# An antibody Fv against Clostridium acetobutylicum CA_C3711

We begin with an antibody Fv whose VH loops lie across a helix and the neighbouring loops of its target, while VL meets the target's loops alongside. That target is CA_C3711, an uncharacterized protein from Clostridium acetobutylicum. Every structure and binding effect we discuss is a computed prediction, with no measurement behind it.

Here is the target: MSERIDISIELNGQQLDFCIPTEITMGRFTELMHQVLKGGVMPQNWTLKLKDKNIKVDDTDLIKELPIGSGDVFCILPTQERQENLNENI

And here is the starting design: VH: EVQLVESGGGLVQPGGSLRLSCAASGFTFDLYYMNWVRQAPGKGLEWVGQIGNEENGYTTHYAESVKGRFTISRDDSKNSLYLQMNSLKTEDTAVYYCARDRIFSPTIYYWGQGTTVTVSS VL: DIVMTQTPLSLSVTPGQPASISCKSSQSLLYSNGDTALNWVLQKPGQSPQRLIYEVSYRHSGVPDRFSGSGSGTDFTLKISRVEAEDVGVYYCMQSYYDPTFGQGTKLEIK

In silico complex, binder last:
């Protein structure tokens, strides 16, 4: 029986709550969130990043093996525009 | 299990055309930006180009060495990536790899096994 | 285009000894958010390239901890603390700040 945790996704100042299994990879979790949030008001292209935790994760990392637990919050960030990255303003 | 399988390589004369395909499986193909990378015999790796996803508008980017001659396309319903190569030159001789980015950053994460293109008289 | 320069281009190492590979970029790879778009890729003899390190120092899953990456800005280093026979191949640095470009590659051989 896989353990489940309660996490939130922060979108436009709102938090959306989800109960998720921990025996899935971060890559699969991100793909599922794309499906669940489809049709909402979303950035055109986006990924997930942990809010207020400075950890690096790989697509194949299992959530249960990461320092991720109930109460954690993920942000939705625009992603994957290499030209945009070169033109980034600070 | 993520798999990327390239096909369509072969022998072609200079000035000719060839179409490469990449069959993808084991992941949600339509979410990812996809790349072509090539390697000339005995040489290093050279990025060829990238195509974005539907939400990005399928925007394409190309290395200067192939602009105007190569066209990247994809068919999300078939989990397939394509490379149309026109006006081929001998310096296009290479193994061509299909490659998928990492979901969290623009970093090439999975590589196919490659298909060989030989441009020779 | 960002030019990536690797040194040395070839390296011959006795098993169990350390190895070090330098990579320099023609411009900074540092994003404003603190991430650095420098990656390392390994191509073993007769195989496709495989991922090794992302964001300077983070090993991909399954990469042995004898591999370590360091550096900042434009200067980067890949180290192997104790070279093993399975480590032979060509190592490439790759920037992903803009349209990707690769270093020339460093061929690692066992003495």
């Amino acid at each position: 029986m896989s353990e489940r945790i309660d996490i939130s996704i922060e979108l436009n100042g709102q938090q959306l709550d989800f109960c998720i299994p921990t025996e899935i990879t971060m890559g699969r979790f991100t793909e599922l969130m794309h499906q669940v949030l489809k049709g909402g008001v979303m950035p055109q292209n986006w990924t997930l990043k942990l809010k207020d935790k400075n950890i690096k994760v790989d697509d194949t990392d299992l959530i249960k093996e990461l320092p991720i637990g109930s109460g954690d919050v993920f942000c939705i960030l625009p992603t994957q525009e290499r030209q945009e990255n070169l033109n980034e303003n600070i | 299990e993520v798999q990327l399988v390239e096909s369509g390589g072969g022998l072609v004369q200079p000035g000719g055309s060839l179409r490469l395909s990449c069959a993808a499986s084991g992941f949600t193909f339509d979410l990812y930006y996809m790349n072509w990378v090539r390697q000339a015999p005995g040489k290093g790796l050279e990025w060829v180009g990238q195509i974005g996803n539907e939400e990005n508008g399928y925007t394409t980017h190309y290395a200067e060495s192939v602009k105007g001659r190569f066209t990247i396309s994809r068919d999300d319903s078939k989990n397939s990536l394509y490379l149309q190569m026109n006006s081929l030159k001998t310096e296009d001789t290479a193994v061509y790899y299909c490659a998928r980015d990492r979901i969290f950053s623009p970093t090439i994460y999975y590589w196919g096994q490659g298909t060989t293109v030989t441009v020779s008289s | 285009d960002i030019v990536m320069t690797q040194t040395p281009l070839s390296l011959s190492v006795t098993p169990g000894q350390p190895a070090s590979i330098s990579c320099k970029s023609s411009q900074s790879l540092l994003y404003s958010n603190g991430d650095t778009a420098l990656n390392w890729v390994l191509q073993k003899p007769g195989q496709s390239p495989q991922r090794l390190i992302y964001e300077v120092s983070y090993r991909h899953s399954g990469v042995p901890d004898r591999f370590s990456g360091s550096g900042s800005g434009t200067d980067f280093t890949l180290k192997i603390s104790r070279v093993e026979a399975e480590d032979v191949g060509v190592y490439y640095c790759m920037q992903s700040y803009y349209d990707p470009t690769f270093g020339q590659g460093t061929k690692l051989e066992i003495k």

Numbering runs sequentially along each chain and follows no antibody scheme. Antibody residues carry the label VH or VL, and numbered residues without one belong to the target.

At the outset, CDR-H1 rests on Glu31 and His34 of the helix. CDR-H3 reaches an acidic loop, where VH Arg100 pairs with Asp59 and VH Arg102 with Asp58. Nearby, VL Asp35 and VL Glu55 form salt bridges with Lys56, while CDR-L3 lies against Arg82 and Gln83. Each step alters the best design so far, which we call the parent sequence.

## The helix and the acidic loop

Our first step changes VH Thr28 to Lys in CDR-H1, and it scores far below the parent sequence. The threonine lies against Glu31 and hydrogen-bonds to it. You might expect lysine to suit a glutamate, but this variant cannot be placed reliably on the target, so we have no new contacts to explain the result. Threonine stays.

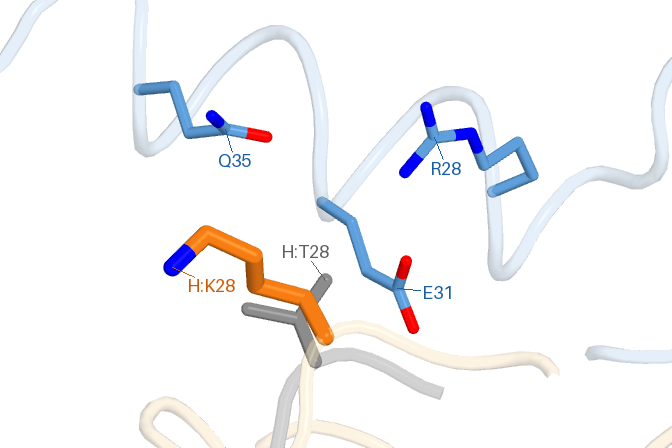
VH Thr28 to Lys beside Arg28, Glu31 and Gln35, with the old side chain gray, the new one orange and the target's residues blue. Each close-up shows one of several predicted models, with close polar atoms joined by dashes; the discussion ignores those that don't recur across predictions.

Next we change the framework residue VL Tyr54 to Asp, and the design ranks worse. Tyrosine leans on Lys56 and hydrogen-bonds to the backbone of Val57. Aspartate gives up both contacts and brings a negative charge close to Asp58. Repulsion and lost packing probably both contribute, and we leave this change behind.

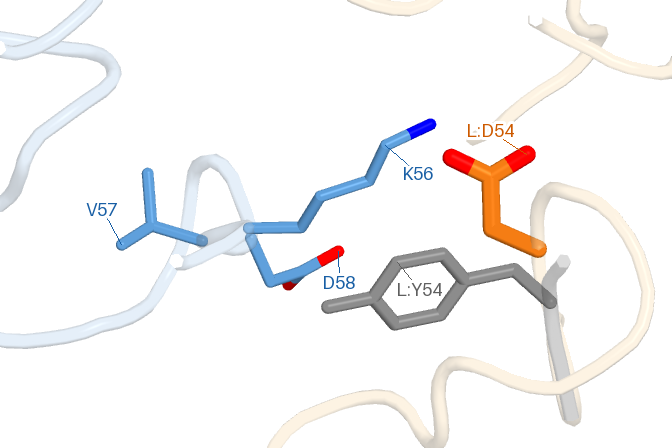
VL Tyr54 to Asp, with target Lys56, Val57 and Asp58.

In CDR-H3, changing VH Ile103 to Tyr is predicted to boost binding. Isoleucine touches Thr30 and Asp59, with backbone hydrogen bonds to Thr47 and Asp59. Tyrosine lacks those bonds but spreads across Gly27, Thr30, Asp58 and Asp59, and VH Tyr110 now engages Asp59 too. Glycine has no side chain, so the ring plausibly finds room to lie against the helix there. We carry this change forward.

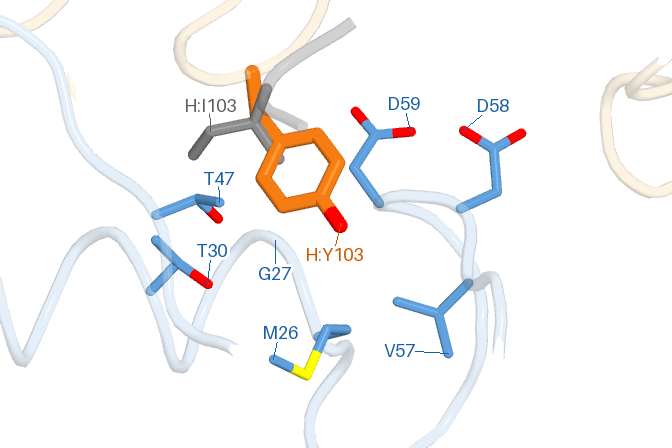
VH Ile103 to Tyr among target residues including Gly27, Thr30, Asp58 and Asp59.

## The VL loops and the helix face

Now take three changes together: VL Tyr31 to Ser and VL Asp35 to Tyr in CDR-L1, with VL Asp99 to Tyr in CDR-L3. The combination ranks far lower. In the parent sequence, VL Tyr31 rests on Gln80, while the two aspartates only graze Lys56 and Arg82, respectively. The variant has no dependable bound arrangement, so we discard it without knowing which change is responsible.

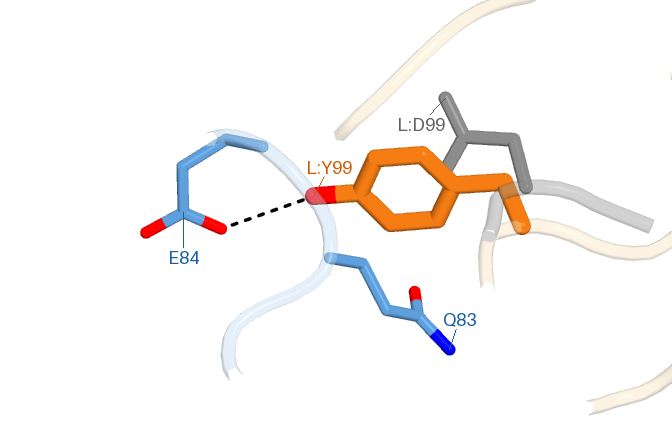
VL Asp99 to Tyr near target Gln83 and Glu84, with the old binder laid onto the new pose.

Changing VH Tyr103 to Leu scores about level with the parent sequence. Of the tyrosine's broad packing, leucine retains only Thr30, but its backbone hydrogen-bonds to Asp59. An aromatic ring is apparently not the only way to fill this position. With nothing gained, we keep tyrosine.

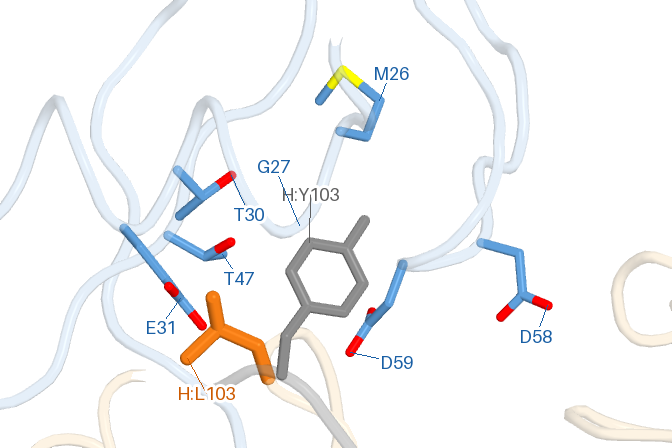
VH Tyr103 to Leu, with target Gly27, Thr30, Asp58 and Asp59 among the residues drawn.

The next step combines VH Thr28 to Ile, VL Tyr54 to Trp and VL Asp99 to Asn, and it ranks slightly better. Isoleucine gives up threonine's side-chain hydrogen bonds to Arg28 and Glu31, keeps the backbone bond to Glu31, and lies against Glu31 and Gln35. Tryptophan loses the bond to the Val57 backbone and only brushes that loop. Asparagine, like the aspartate before it, sits at the fringe near Arg82. We cannot assign the small gain to any one change, and all three enter the parent sequence.

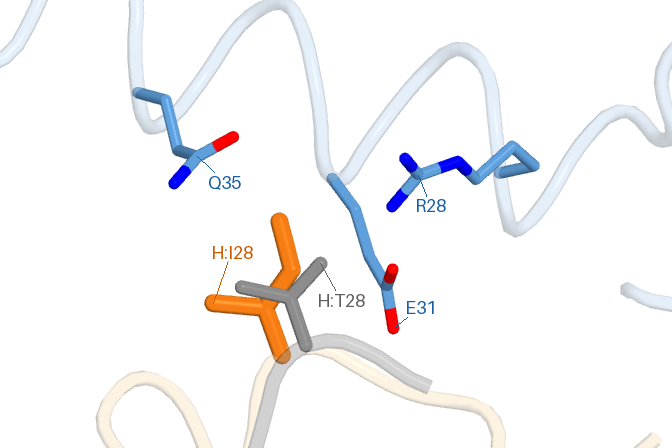
VH Thr28 to Ile beside target Arg28, Glu31 and Gln35.

Then come VH Glu55 to Ser in CDR-H2, VH Phe104 to Arg in CDR-H3 and VL Tyr31 to His, which together are predicted to diminish binding. Serine still touches Gln44 but loses the backbone hydrogen bond, and histidine hardly reaches Gln80. Arginine trades phenylalanine's packing on Thr30, Glu31 and His34 for hydrogen bonds to Thr30, Thr47 and the Leu48 backbone. Those bonds may not repay the cost of burying a charge, though the other changes could matter as well. We keep none of them.

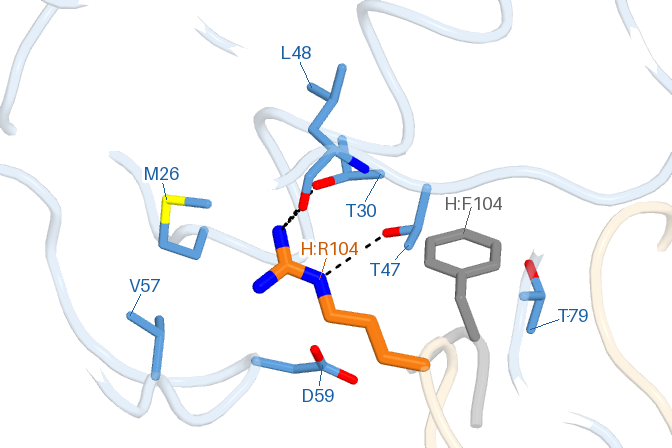
VH Phe104 to Arg among target residues including Thr30, Thr47 and Leu48.

With VL Tyr58 to Asp in CDR-L2, plus VL Tyr98 to Asn and VL Pro100 to Asp in CDR-L3, the ranking is essentially unchanged. Where tyrosine and proline simply touched Lys56 and Arg82, the aspartates form salt bridges. Asparagine retains the Gln83 contact and adds a backbone bond to Arg82. Meanwhile, VH Gln50 loses its bond to Arg82. Such losses may offset the gains, and exposed salt bridges often add little because water competes for the charges. The parent sequence stands.

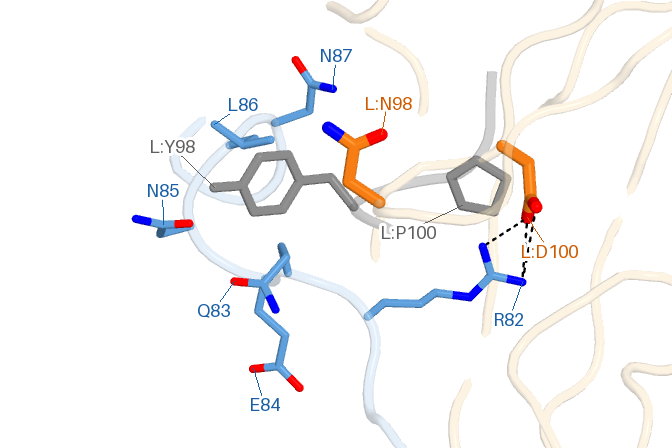
VL Tyr98 to Asn and VL Pro100 to Asp along the target stretch from Arg82 to Asn87.

On its own, VH Phe104 to Ile ranks worse. Phenylalanine covers Thr30, Glu31 and His34, with a backbone bond to Thr79, whereas isoleucine settles against Val57 and Asp59. The smaller, branched side chain seems unable to replace the ring on the helix, so we retain phenylalanine.

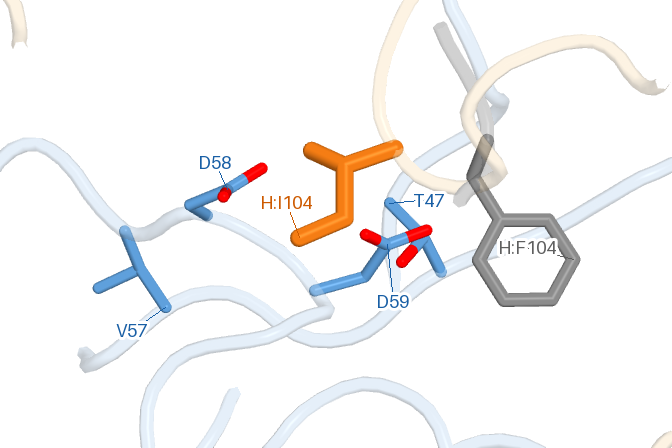
VH Phe104 to Ile near target Thr47, Val57, Asp58 and Asp59, with the old binder laid onto the new pose.

## Around the rim

In CDR-L2, VL His60 to Gln makes little difference to predicted binding. Histidine hydrogen-bonds to Asp58, while glutamine merely skims Thr60. That bond appears dispensable, or else small adjustments elsewhere compensate for it. Histidine remains.

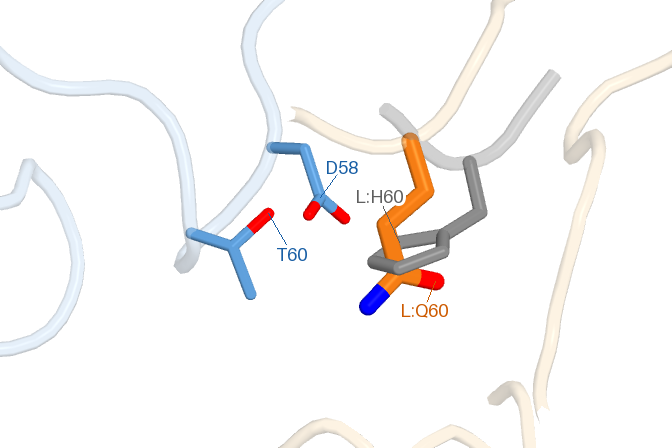
VL His60 to Gln, with target Asp58 and Thr60.

Changing VH Pro106 to Gly in CDR-H3 scores neither clearly above nor below the parent sequence. Proline sits against Gln80 and Arg82, and glycine keeps only a faint contact with Arg82. Less packing and a looser backbone would ordinarily carry a cost, but new bonds from VH Tyr33 and VH Asn53 to Asn45 may balance it. We stay with proline.

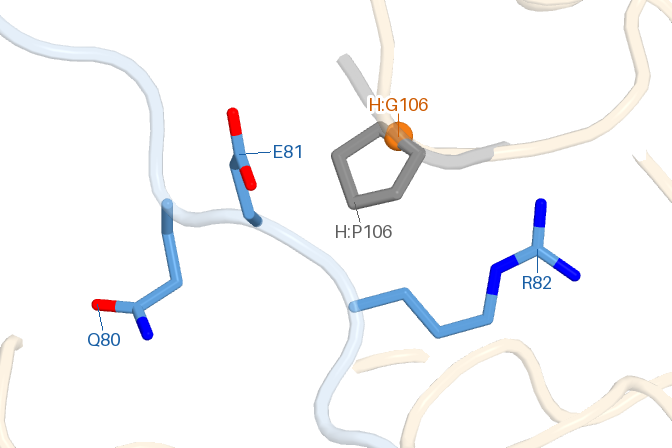
VH Pro106 to Gly beside target Gln80, Glu81 and Arg82.

Now we change VH Asp30 to Gln, VH Leu31 to Glu and VH Glu55 to His, and the design ranks far worse. In the parent sequence, VH Asp30 has no lasting contact, VH Leu31 lies on Glu31 and His34, and VH Glu55 meets Gln44. Placing a glutamate against Glu31 is a reasonable suspect. With three changes and no trustworthy model of the complex, however, that remains a guess. All three are dropped.

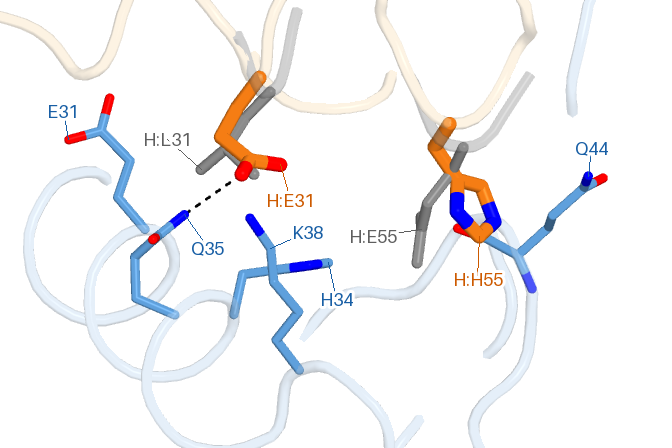
VH Leu31 to Glu and VH Glu55 to His, with target Glu31, His34, Gln35, Lys38 and Gln44.

## CDR-H3 and the neighbouring VH loops

VH Tyr110 to Ser ranks about even with the parent sequence. Tyrosine both touches and hydrogen-bonds to Asp59, while serine makes no stable contact. The antibody shifts on the target, and VH Tyr33 picks up bonds to Asn45 and Glu81, so the tie may reflect a different balance of contacts. We do not adopt it.

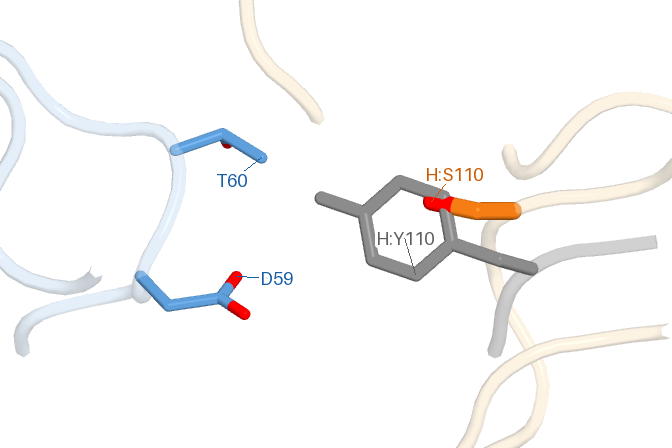
VH Tyr110 to Ser near target Asp59 and Thr60.

Changing VH Tyr103 to Ile restores the starting residue and scores below the parent sequence. Tyrosine spans Gly27, Thr30 and Asp59, but isoleucine reaches only Thr30 and Glu31, and neighbouring VH Phe104 loses contact with those two. Since leucine matched tyrosine earlier, size alone is an unlikely explanation. Isoleucine branches closer to the backbone, which may suit this loop less well. Tyrosine stays.

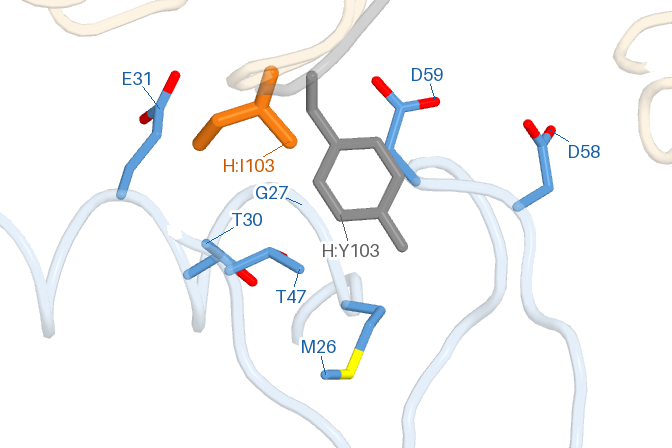
VH Tyr103 to Ile among target residues including Gly27, Thr30, Glu31 and Asp59.

Back in CDR-H2, VH Glu55 to Ala ranks higher. Both residues touch Gln44 and bond to it through their backbone, so the direct contacts do not explain the gain. VH Tyr33 gains bonds to Asn45 and Glu81, but those also appear in variants that rank lower. Perhaps alanine spares the cost of confining a flexible, charged side chain that has no salt-bridge partner. It joins the parent sequence.

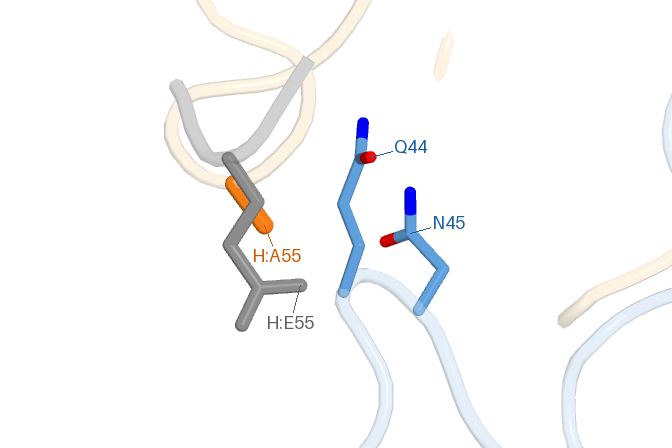
VH Glu55 to Ala beside target Gln44 and Asn45.

Combining VH Tyr33 to Ser in CDR-H1 with VH Phe104 to Tyr and VL Tyr31 to Leu is predicted to diminish binding. Serine loses the bonds to Asn45 and Glu81, and leucine touches Gln83 where tyrosine touched Gln80. The new VH Tyr104 keeps Thr47 but leaves Thr30 and His34, bonding instead to Asp59 and the Val57 backbone. Its hydroxyl may draw the ring off the helix, although we cannot separate the three effects. We set them aside.

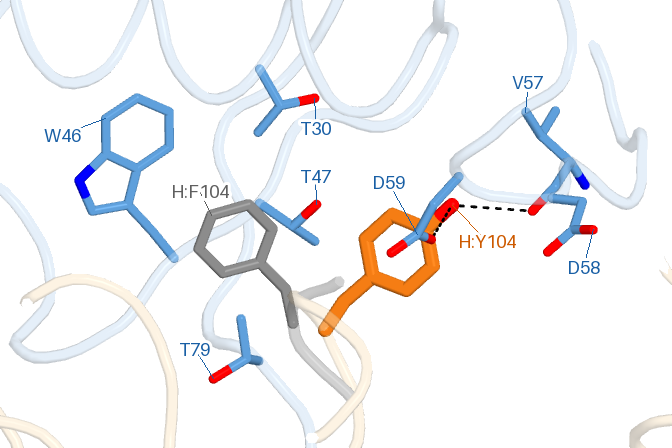
VH Phe104 to Tyr among target residues including Thr30, Thr47, Val57 and Asp59.

Within CDR-H3, we change VH Asp101 to Ala, VH Tyr103 to Leu and VH Phe104 to Pro, and the result scores far below the parent sequence. Neither residue at VH position 101 holds a contact with the target. Leucine keeps only Thr30, proline lies on Asn45 and Thr79 instead of the helix, and VH Arg102 loses its salt bridge to Asp58. Leucine alone was tolerated earlier, so the other changes, or the combination, probably reshape the loop. The parent sequence is retained.

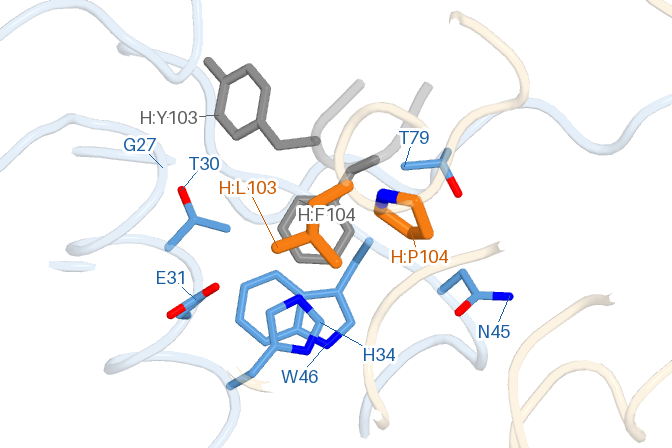
VH Tyr103 to Leu and VH Phe104 to Pro, with target residues including Thr30, His34, Asn45 and Thr79.

## The whole interface

The best design carries VH Thr28 to Ile, VH Glu55 to Ala, VH Ile103 to Tyr, VL Tyr54 to Trp and VL Asp99 to Asn. It ranks far better than the starting design, and its interface is predicted with moderate confidence.

Here is its sequence: VH: EVQLVESGGGLVQPGGSLRLSCAASGFIFDLYYMNWVRQAPGKGLEWVGQIGNEANGYTTHYAESVKGRFTISRDDSKNSLYLQMNSLKTEDTAVYYCARDRYFSPTIYYWGQGTTVTVSS VL: DIVMTQTPLSLSVTPGQPASISCKSSQSLLYSNGDTALNWVLQKPGQSPQRLIWEVSYRHSGVPDRFSGSGSGTDFTLKISRVEAEDVGVYYCMQSYYNPTFGQGTKLEIK

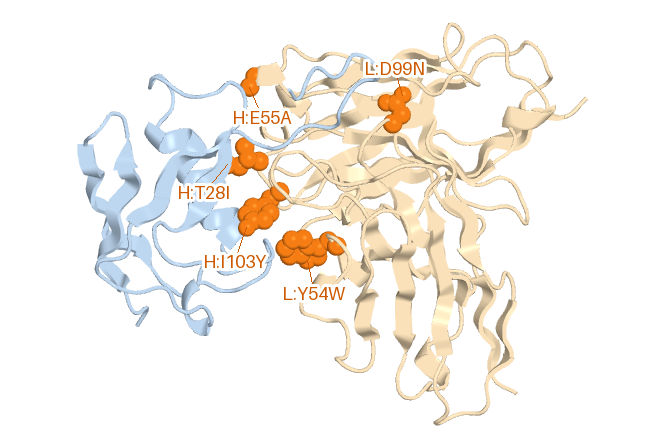
The whole final complex, with the target pale blue, the binder pale orange and the side chains that differ from the start as orange spheres.

So what does this target want? The predictions favor a CDR-H3 that spans the helix and the acidic loop. At VH position 103, that means tyrosine, with leucine comparable and isoleucine poorer. At VH position 104, it means phenylalanine against Thr30, His34 and Thr47. Every design replacing it ranks lower, although only isoleucine is tested alone.

Around that core, the favored design matches charges: VH Arg100 and VH Arg102 face Asp59 and Asp58, while VL Asp35 and VL Glu55 face Lys56. It has an aromatic ring at VL position 54, uncharged side chains at VH positions 28 and 31 against the helix, and a small alanine at VH position 55 beside Gln44. VL position 60 and VH positions 106 and 110 appear more forgiving.

The predictions argue against lysine at VH position 28, aspartate at VL position 54 and, less certainly, an acid facing Glu31 or a proline at VH position 104. They also show no net reward for the step that adds salt bridges to Lys56 and Arg82, which suggests preserving the central packing before adding charge at the edges.